# Replacing residues in a nanobody against a DUF6970 protein

The target is a DUF6970 domain-containing protein from *Hymenobacter*, possibly a single domain of it: MKRTLTLIMLGTLGLNACKKDEVTEDIPGCITQEVEAFTVNSTCKTTGLTTGASVKQYRFQNDLVYVFDEGSCQAGFSLVYNQKCEGIGSLGGFAGSTKINGESFSKAEFMRTIWQN

The starting binder is a nanobody of 126 residues: QVQLVESGGGLVQAGGSLRLSCAASGNISDNKIMGWYRQTPGSQRELVATIELFAGSTAGNTNYVDSVKGRFTISGDNAKNTVYLQMSSLKPEDTAVYYCNLLQFVRPPPYYEDYWGQGTQVTVSS

Structure prediction before any mutation:
């Protein structure tokens, strides 16, 4: 498997050896594009007191979804995209949202971290 | 560039009903949270109800303040960028200025924009 981003070296080695982007993935190309933009635009970094921005893959309602989490530096919104790169809801934020499509996202199965700041 | 047009406020007797509408126009995202906040003189603006309107969703997540649960229903039409607040069993305590709010998620993430309407008065007489 070839990875163009060595970001896999970010220590999330479940994210295989990217050098970028690795991992065995059939991540949709439109998600990859959103991840690239997100990594450039996200400023919230993990510290002892804050959780930084991240992109994580989950299985939810028998589908793969992608959570673009802005981190805890601000309002703490996460945008959730489906495999077609359509927004399907948000989590956290001012209201502290916990549901997507009317169901608790706590039921989602974590699959892997695509990127972590 | 974004405008919010509110309608449906007014004077109503306790126990009555009103329906508020808010339409967003301009450069509106397909992914947004819309809703209503209210304010009385001397108090902070408080959330009443919100609904998520996302292009890939079939059922938007809603949120209500406890004091209106069972009495108020928020609904939305993402294609028209419009939300409605059906208010039933109105009480004098619901008297306030009601403000429409739009929080829209602009691509690329994590950018978002926040807009407010000018407010509409709801007065519930006893």
């Amino acid at each position: 498997m070839k990875r163009t981003l060595t970001l896999i070296m970010l220590g999330t080695l479940g994210l295989n050896a990217c050098k970028k982007d690795e991992v065995t993935e059939d991540i949709p190309g439109c998600i990859t594009q959103e991840v690239e933009a997100f990594t450039v635009n996200s400023t919230c970094k993990t510290t002892g007191l804050t959780t930084g921005a991240s992109v994580k893959q989950y299985r939810f309602q028998n589908d793969l979804v992608y959570v673009f989490d802005e981190g805890s530096c601000q309002a703490g919104f996460s945008l959730v995209y489906n495999q077609k790169c359509e927004g399907i809801g948000s989590l956290g934020g001012f209201a502290g949202s916990t549901k997507i499509n009317g169901e608790s996202f706590s039921k989602a199965e974590f699959m892997r971290t695509i990127w972590q700041n | 560039q974004v405008q919010l047009v509110e309608s449906g406020g007014g004077l109503v007797q306790a126990g009555g009903s009103l329906r508020l509408s808010c339409a967003a126009s301009g450069n509106i995202s397909d992914n947004k949270i819309m809703g209503w906040y209210r304010q009385t003189p001397g108090s902070q603006r408080e959330l009443v109800a919100t609904i998520e309107l996302f292009a890939g969703s079939t059922a938007g997540n809603t949120n209500y303040v406890d004091s209106v649960k069972g009495r108020f229903t928020i609904s939305g039409d993402n294609a028209k960028n419009t939300v409605y607040l059906q208010m039933s069993s109105l009480k004098p305590e619901d008297t306030a200025v009601y403000y429409c709010n739009l929080l829209q998620f602009v691509r690329p993430p994590p950018y978002y924009e926040d807009y407010w309407g000018q407010g509409t008065q709801v007065t519930v007489s006893s």

The site combines a helix (target E34, A37, F38 and N41), a largely hydrophobic strand surface (F68, F77, L79, Y81 and I88 to S90) and nearby loops. The binder's CDR2 starts out against target G87 to S90 and N101, while its CDR3 covers the strands and helix. Numbering is sequential along each chain and follows no antibody scheme.

All structures and binding outcomes here are computed, and none comes from an assay. Each step alters the working design, meaning the best one so far.

## Step 1: E52V

Q: Is E52V, in CDR2, predicted to enhance affinity, reduce it or be neutral?

A: It is predicted to reduce affinity sharply. Binder E52 packs against target S90 and hydrogen-bonds to that residue, including its backbone. Valine's short, nonpolar side chain cannot make such bonds, and the variant has no reliable modelled pose. The glutamate may therefore help position the binder, and it stays.

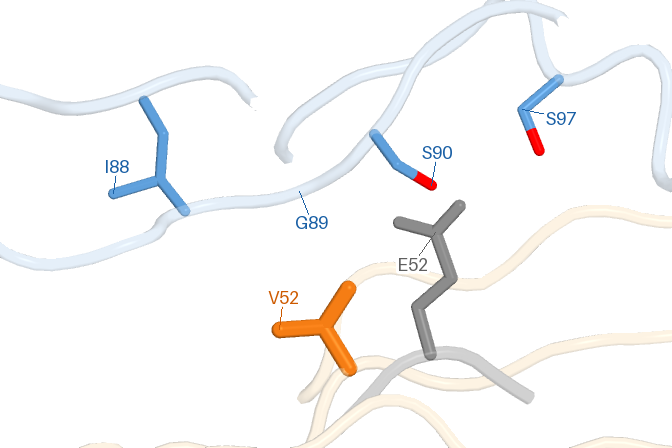
E52V is shown near target I88, G89, S90 and S97, with the old side chain gray, the new one orange and target residues blue. Each close-up shows one of several predicted models, with close polar atoms joined by dashes; the text follows the consensus of the predictions, so the two can differ.

## Step 2: F105Y

Q: In which direction does F105Y, in CDR3, shift predicted affinity?

A: Downward; predicted affinity drops. Both rings rest against target F77, L79 and S90, but with tyrosine, binder E52 loses its bond to the target S90 backbone. The added hydroxyl may fit poorly on this largely nonpolar surface. The working design is unchanged.

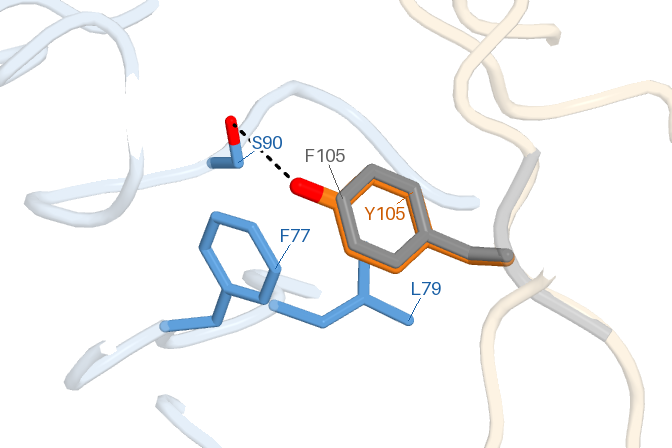
F105Y is shown with target F77, L79 and S90.

## Step 3: N31M

Q: Suppose N31M is introduced in CDR1. Is binding predicted to drop?

A: No, it is predicted to rise. The asparagine only grazes target G87, whereas methionine packs against both G87 and Y81. Its longer, flexible, nonpolar chain plausibly suits the aromatic ring. Binder T58 also gains a backbone hydrogen bond to target N101, and binder A59 settles against that residue. N31M joins the working design.

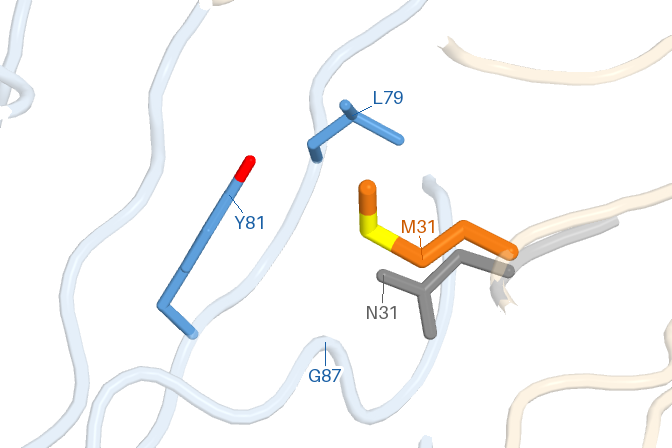
N31M is shown with target L79, Y81 and G87.

## Step 4: F105Y with M31 in place

Q: Would one expect F105Y to weaken binding now that the binder carries M31?

A: Yes, weaker binding is predicted. This time the CDR3 phenylalanine lies against target F77 and L79, and tyrosine keeps only L79. A setback in both backgrounds suggests that the hydroxyl itself is unwelcome. F105 stays.

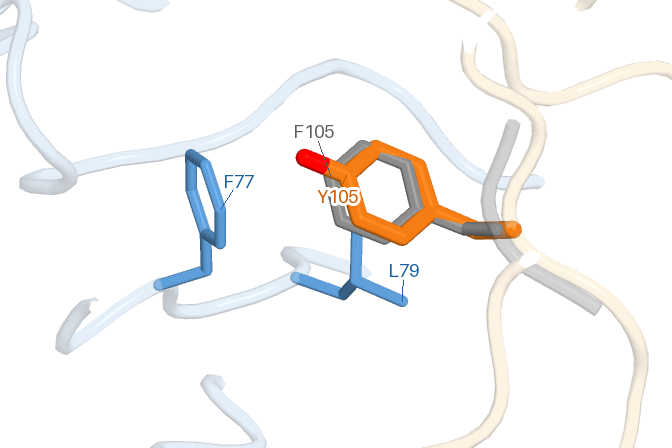
F105Y is shown with target F77 and L79.

## Step 5: E52D, T58L and R107S

Q: Is the combination of E52D and T58L in CDR2 with R107S in CDR3 predicted to be affinity-enhancing, affinity-reducing or neutral?

A: Affinity-reducing, by prediction. Aspartate keeps the charge of binder E52 but is shorter, and it loses the hydrogen bonds to target S90. Leucine preserves the backbone bond from binder position 58 to target N101, although binder A59 loses its packing there.

Binder R107 forms a salt bridge with target E34, lies against Y81 and bonds to the C85 backbone; serine merely brushes E34. The drop cannot be assigned to one replacement, and none is kept.

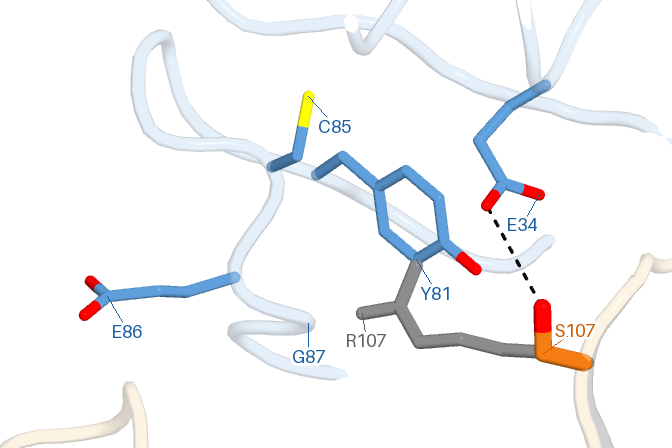
R107S is shown with target E34, Y81, C85, E86 and G87.

## Step 6: M31N, G56A and Y111N

Q: Which way do M31N in CDR1, G56A in CDR2 and Y111N in CDR3 together move predicted affinity?

A: Neither way; predicted affinity is about unchanged. Restoring asparagine at binder position 31 gives up the packing on target Y81 and G87. Alanine trades the backbone bond between binder G56 and target G87 for contact with target E86. Y111N removes a hydrogen bond and packing at target N41.

Meanwhile, binder E52 gains a bond to target S97, and binder F105 reaches target S90. These gains may offset the losses, but the individual effects cannot be separated. The working design stays as it is.

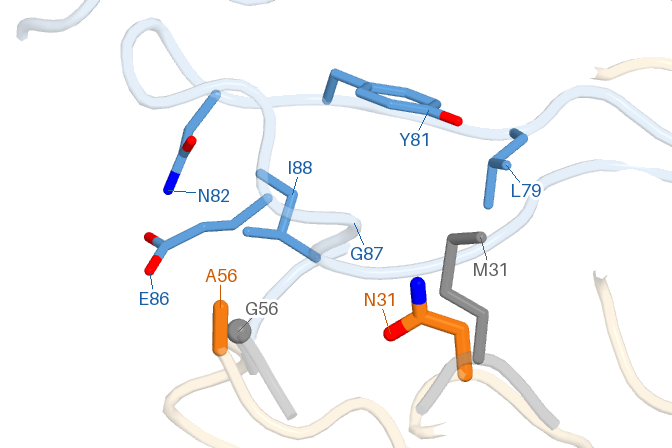
G56A and M31N are shown with target L79, Y81, N82, E86, G87 and I88.

## Step 7: S57W

Q: If S57W is made in CDR2, is binding predicted to drop?

A: Yes, it is predicted to drop. The serine sits against target I88 and hydrogen-bonds to N101. Tryptophan touches both but lacks the bond. Binder G56 also loses its backbone bond to target G87, and binder T58 and A59 lose their contacts with target N101. The bulky ring probably displaces the loop, at a cost that new contacts elsewhere do not repay. S57 stays.

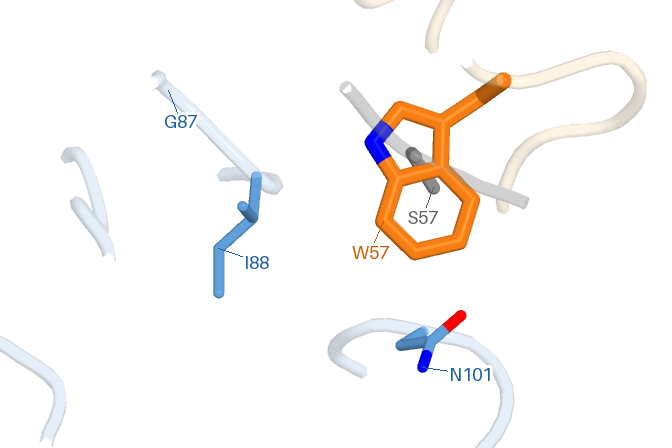
S57W is shown with target G87, I88 and N101, with the old binder laid onto the new pose.

## Step 8: R107N

Q: Is the R107N variant, altered in CDR3, expected to bind less well than the working design?

A: No, comparable binding is expected. Arginine's salt bridge to target E34, packing on Y81 and bond to the C85 backbone give way to a hydrogen bond from asparagine to Y81. Binder E52 also gains packing on target S90. The salt bridge thus seems dispensable, at least when another polar contact takes its place. With no clear gain, the working design keeps R107.

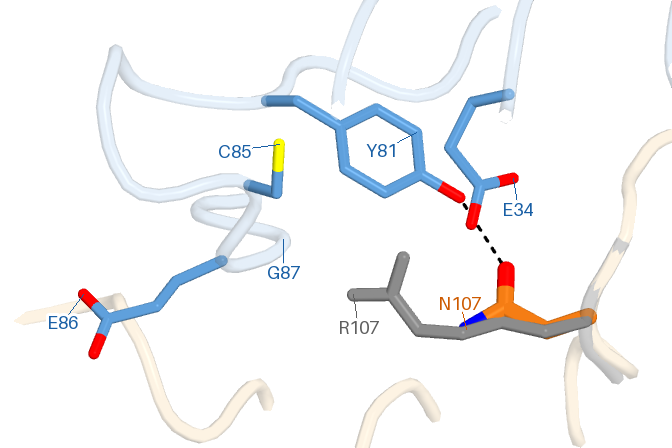
R107N is shown with target E34, Y81, C85, E86 and G87.

## Step 9: S57R

Q: Should S57R, in CDR2, be classed as raising, lowering or preserving predicted affinity?

A: As lowering it. Arginine still touches target I88 and adds a salt bridge to E86, but gives up serine's bond to N101. As with tryptophan, binder G56 loses its bond to target G87, and binder T58 and A59 lose their hold on target N101. Two chemically different large residues disrupt the same contacts, which points to size as the problem. S57 is retained.

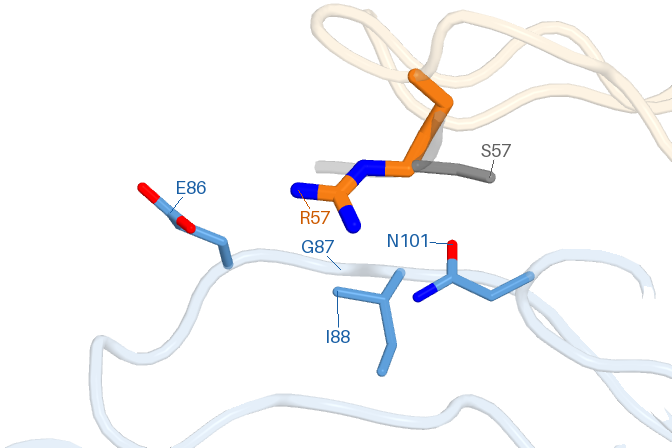
S57R is shown with target E86, G87, I88 and N101.

## Step 10: F105L

Q: In which direction is F105L, in CDR3, predicted to shift affinity?

A: Steeply downward. Leucine touches target F77 and L79 just as phenylalanine does, while binder P110 loses its packing on target N41. These contacts hardly explain so large a fall. Taken with the tyrosine results, it suggests that the position needs a flat aromatic ring without a polar tip. F105 stays.

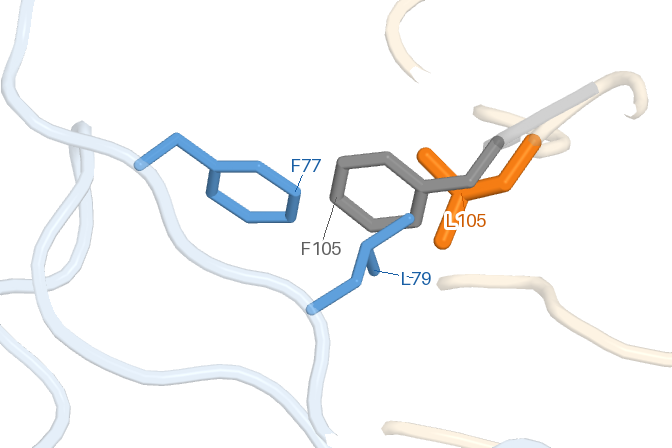
F105L is shown with target F77 and L79.

## Step 11: G56L

Q: Assume G56L is introduced in CDR2. Does predicted binding fall?

A: Yes, it is predicted to fall. Leucine packs against target E86, but glycine's backbone bond to target G87 disappears. Binder S57 also loses contact with target I88, and binder A59 with target N101. Alanine loses the same backbone bond in step 6 without a net penalty, though alongside other replacements, so leucine's extra bulk may matter as well. G56 stays.

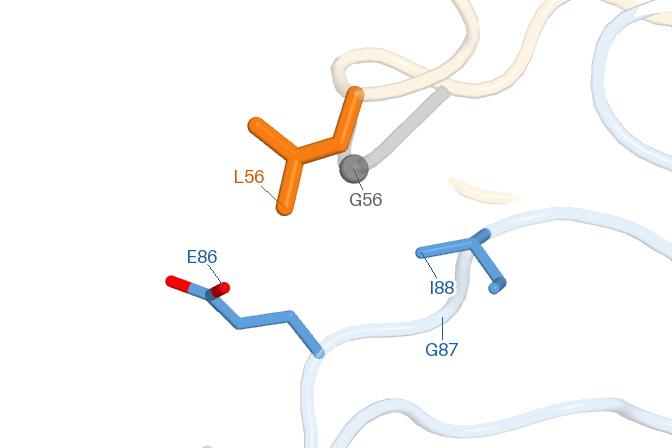
G56L is shown with target E86, G87 and I88.

## Step 12: P109L

Q: Would one expect P109L, in CDR3, to bind less well than the working design?

A: No; one would expect better binding. Proline touches target F38 and F68, and leucine keeps these while extending to L79 and Y81. It appears to fill the hydrophobic space between helix and strands more completely. Binder E52 also gains packing on target S90, and the binder's framework residue N61 bonds to the S90 backbone. P109L is carried forward.

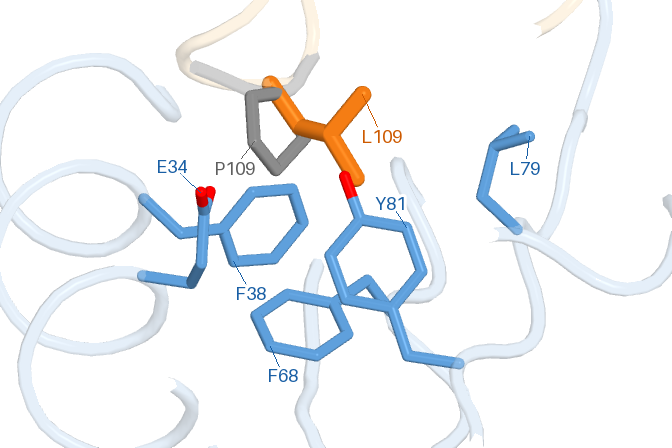
P109L is shown with target E34, F38, F68, L79 and Y81.

## Step 13: Q104D

Q: Is Q104D, in CDR3, predicted to enhance affinity, reduce it or leave it alone?

A: It is predicted to reduce affinity. Neither side chain makes a lasting contact with the target, so direct contacts offer no explanation. Elsewhere, binder Y112 gains packing on target F77, but binder E52 loses packing on target S90, and binder T58 and A59 lose contacts with target N101. The new charge may act indirectly through loop shape. Q104 stays.

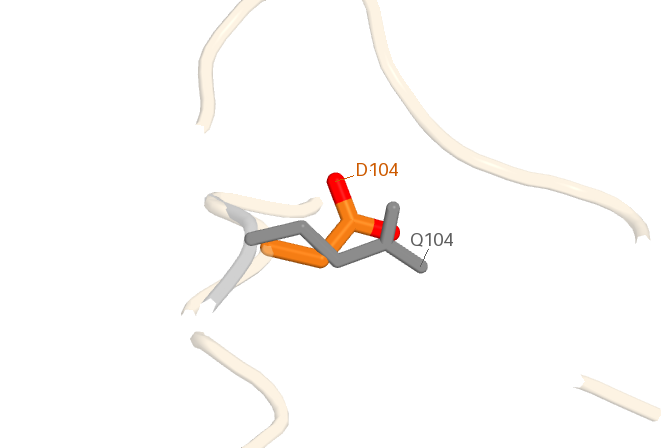
Q104D is shown with no target residue close enough to be drawn.

## Step 14: L109I, Y111R and Y112S

Q: Which way do L109I, Y111R and Y112S, all in CDR3, move predicted affinity?

A: Upward; predicted affinity rises. Isoleucine covers the same target residues as leucine: F38, F68, L79 and Y81. Y111R gives up the hydrogen bond and packing at target N41, and Y112S removes a faint touch on target E70 and A75. Neither R111 nor S112 holds a steady contact, and binder P108 loses its packing on target A37.

The contacts do not account for the gain, and no single replacement can take the credit. All three enter the working design.

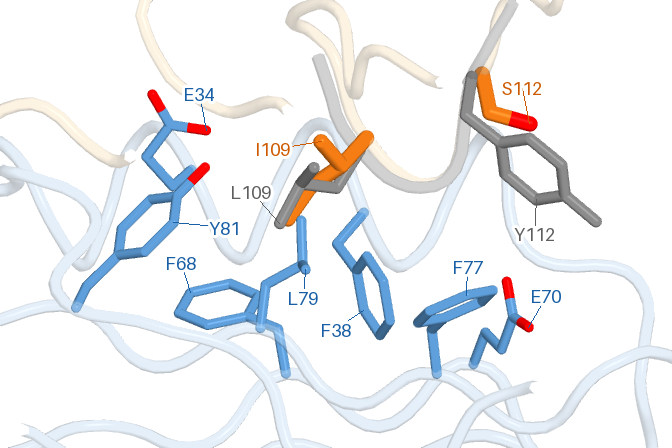
L109I and Y112S are shown with target E34, F38, F68, E70, F77, L79 and Y81.

## Step 15: F54N, S57Y and I109F

Q: Suppose F54N and S57Y in CDR2 are combined with I109F in CDR3. Is binding predicted to drop?

A: Yes, it is predicted to drop greatly. Binder F54 lies across target L79, G87, I88 and G89, and binder S57 engages target I88 and N101; neither successor keeps a steady contact. Phenylalanine at binder position 109 leaves the hydrophobic patch and touches target N41 instead.

The pose shifts, binder M31 loses target Y81, and the backbone bonds from binder G56 and T58 break. Lost hydrophobic cover and added bulk could both contribute, but the causes cannot be separated. None of these replacements is kept.

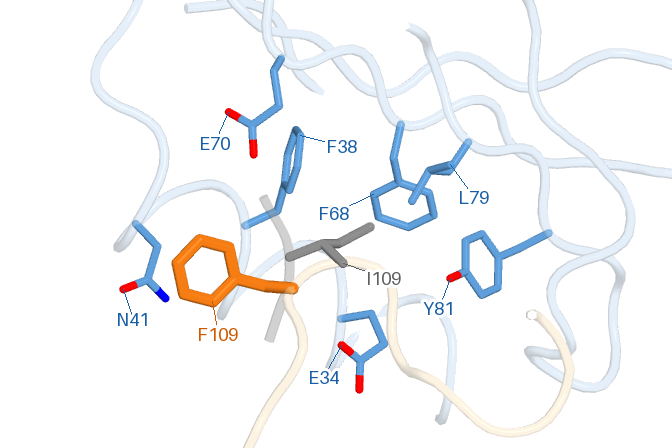
I109F is shown with target E34, F38, N41, F68, E70, L79 and Y81.

## The resulting design

The best design overall comes from step 14 and differs from the start by N31M, P109I, Y111R and Y112S. It is predicted to bind far better than the starting nanobody, and its interface is modelled with confidence.

Its sequence is: QVQLVESGGGLVQAGGSLRLSCAASGNISDMKIMGWYRQTPGSQRELVATIELFAGSTAGNTNYVDSVKGRFTISGDNAKNTVYLQMSSLKPEDTAVYYCNLLQFVRPIPRSEDYWGQGTQVTVSS

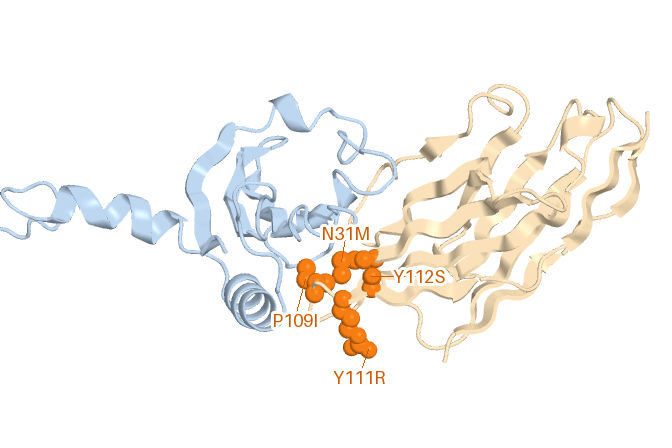
The whole final complex is shown with the target pale blue, the binder pale orange and the side chains that differ from the start as orange spheres.

## What this target wants from a binder

The predictions favor well-fitted nonpolar side chains over the target's strands and adjoining helix. That means methionine at binder position 31 against target Y81, leucine or isoleucine at 109 against target F38, F68, L79 and Y81, and phenylalanine at 105 against target F77 and L79. Binder F54 also covers the strands, though it is never tested alone.

In CDR2, they favor glutamate at 52 to bond with target S90, and small residues at 56 and 57, which seem to preserve the loop's bonds to target G87 and N101. The binder's CDR3 is more forgiving at 107, where arginine and asparagine fare alike, and the tyrosines at 111 and 112 appear dispensable.

The predictions argue against valine at binder position 52, bulk at 56 or 57, aspartate at 104, and tyrosine or leucine at 105. A new salt bridge or extra packing appears to be a poor trade when it unseats CDR2.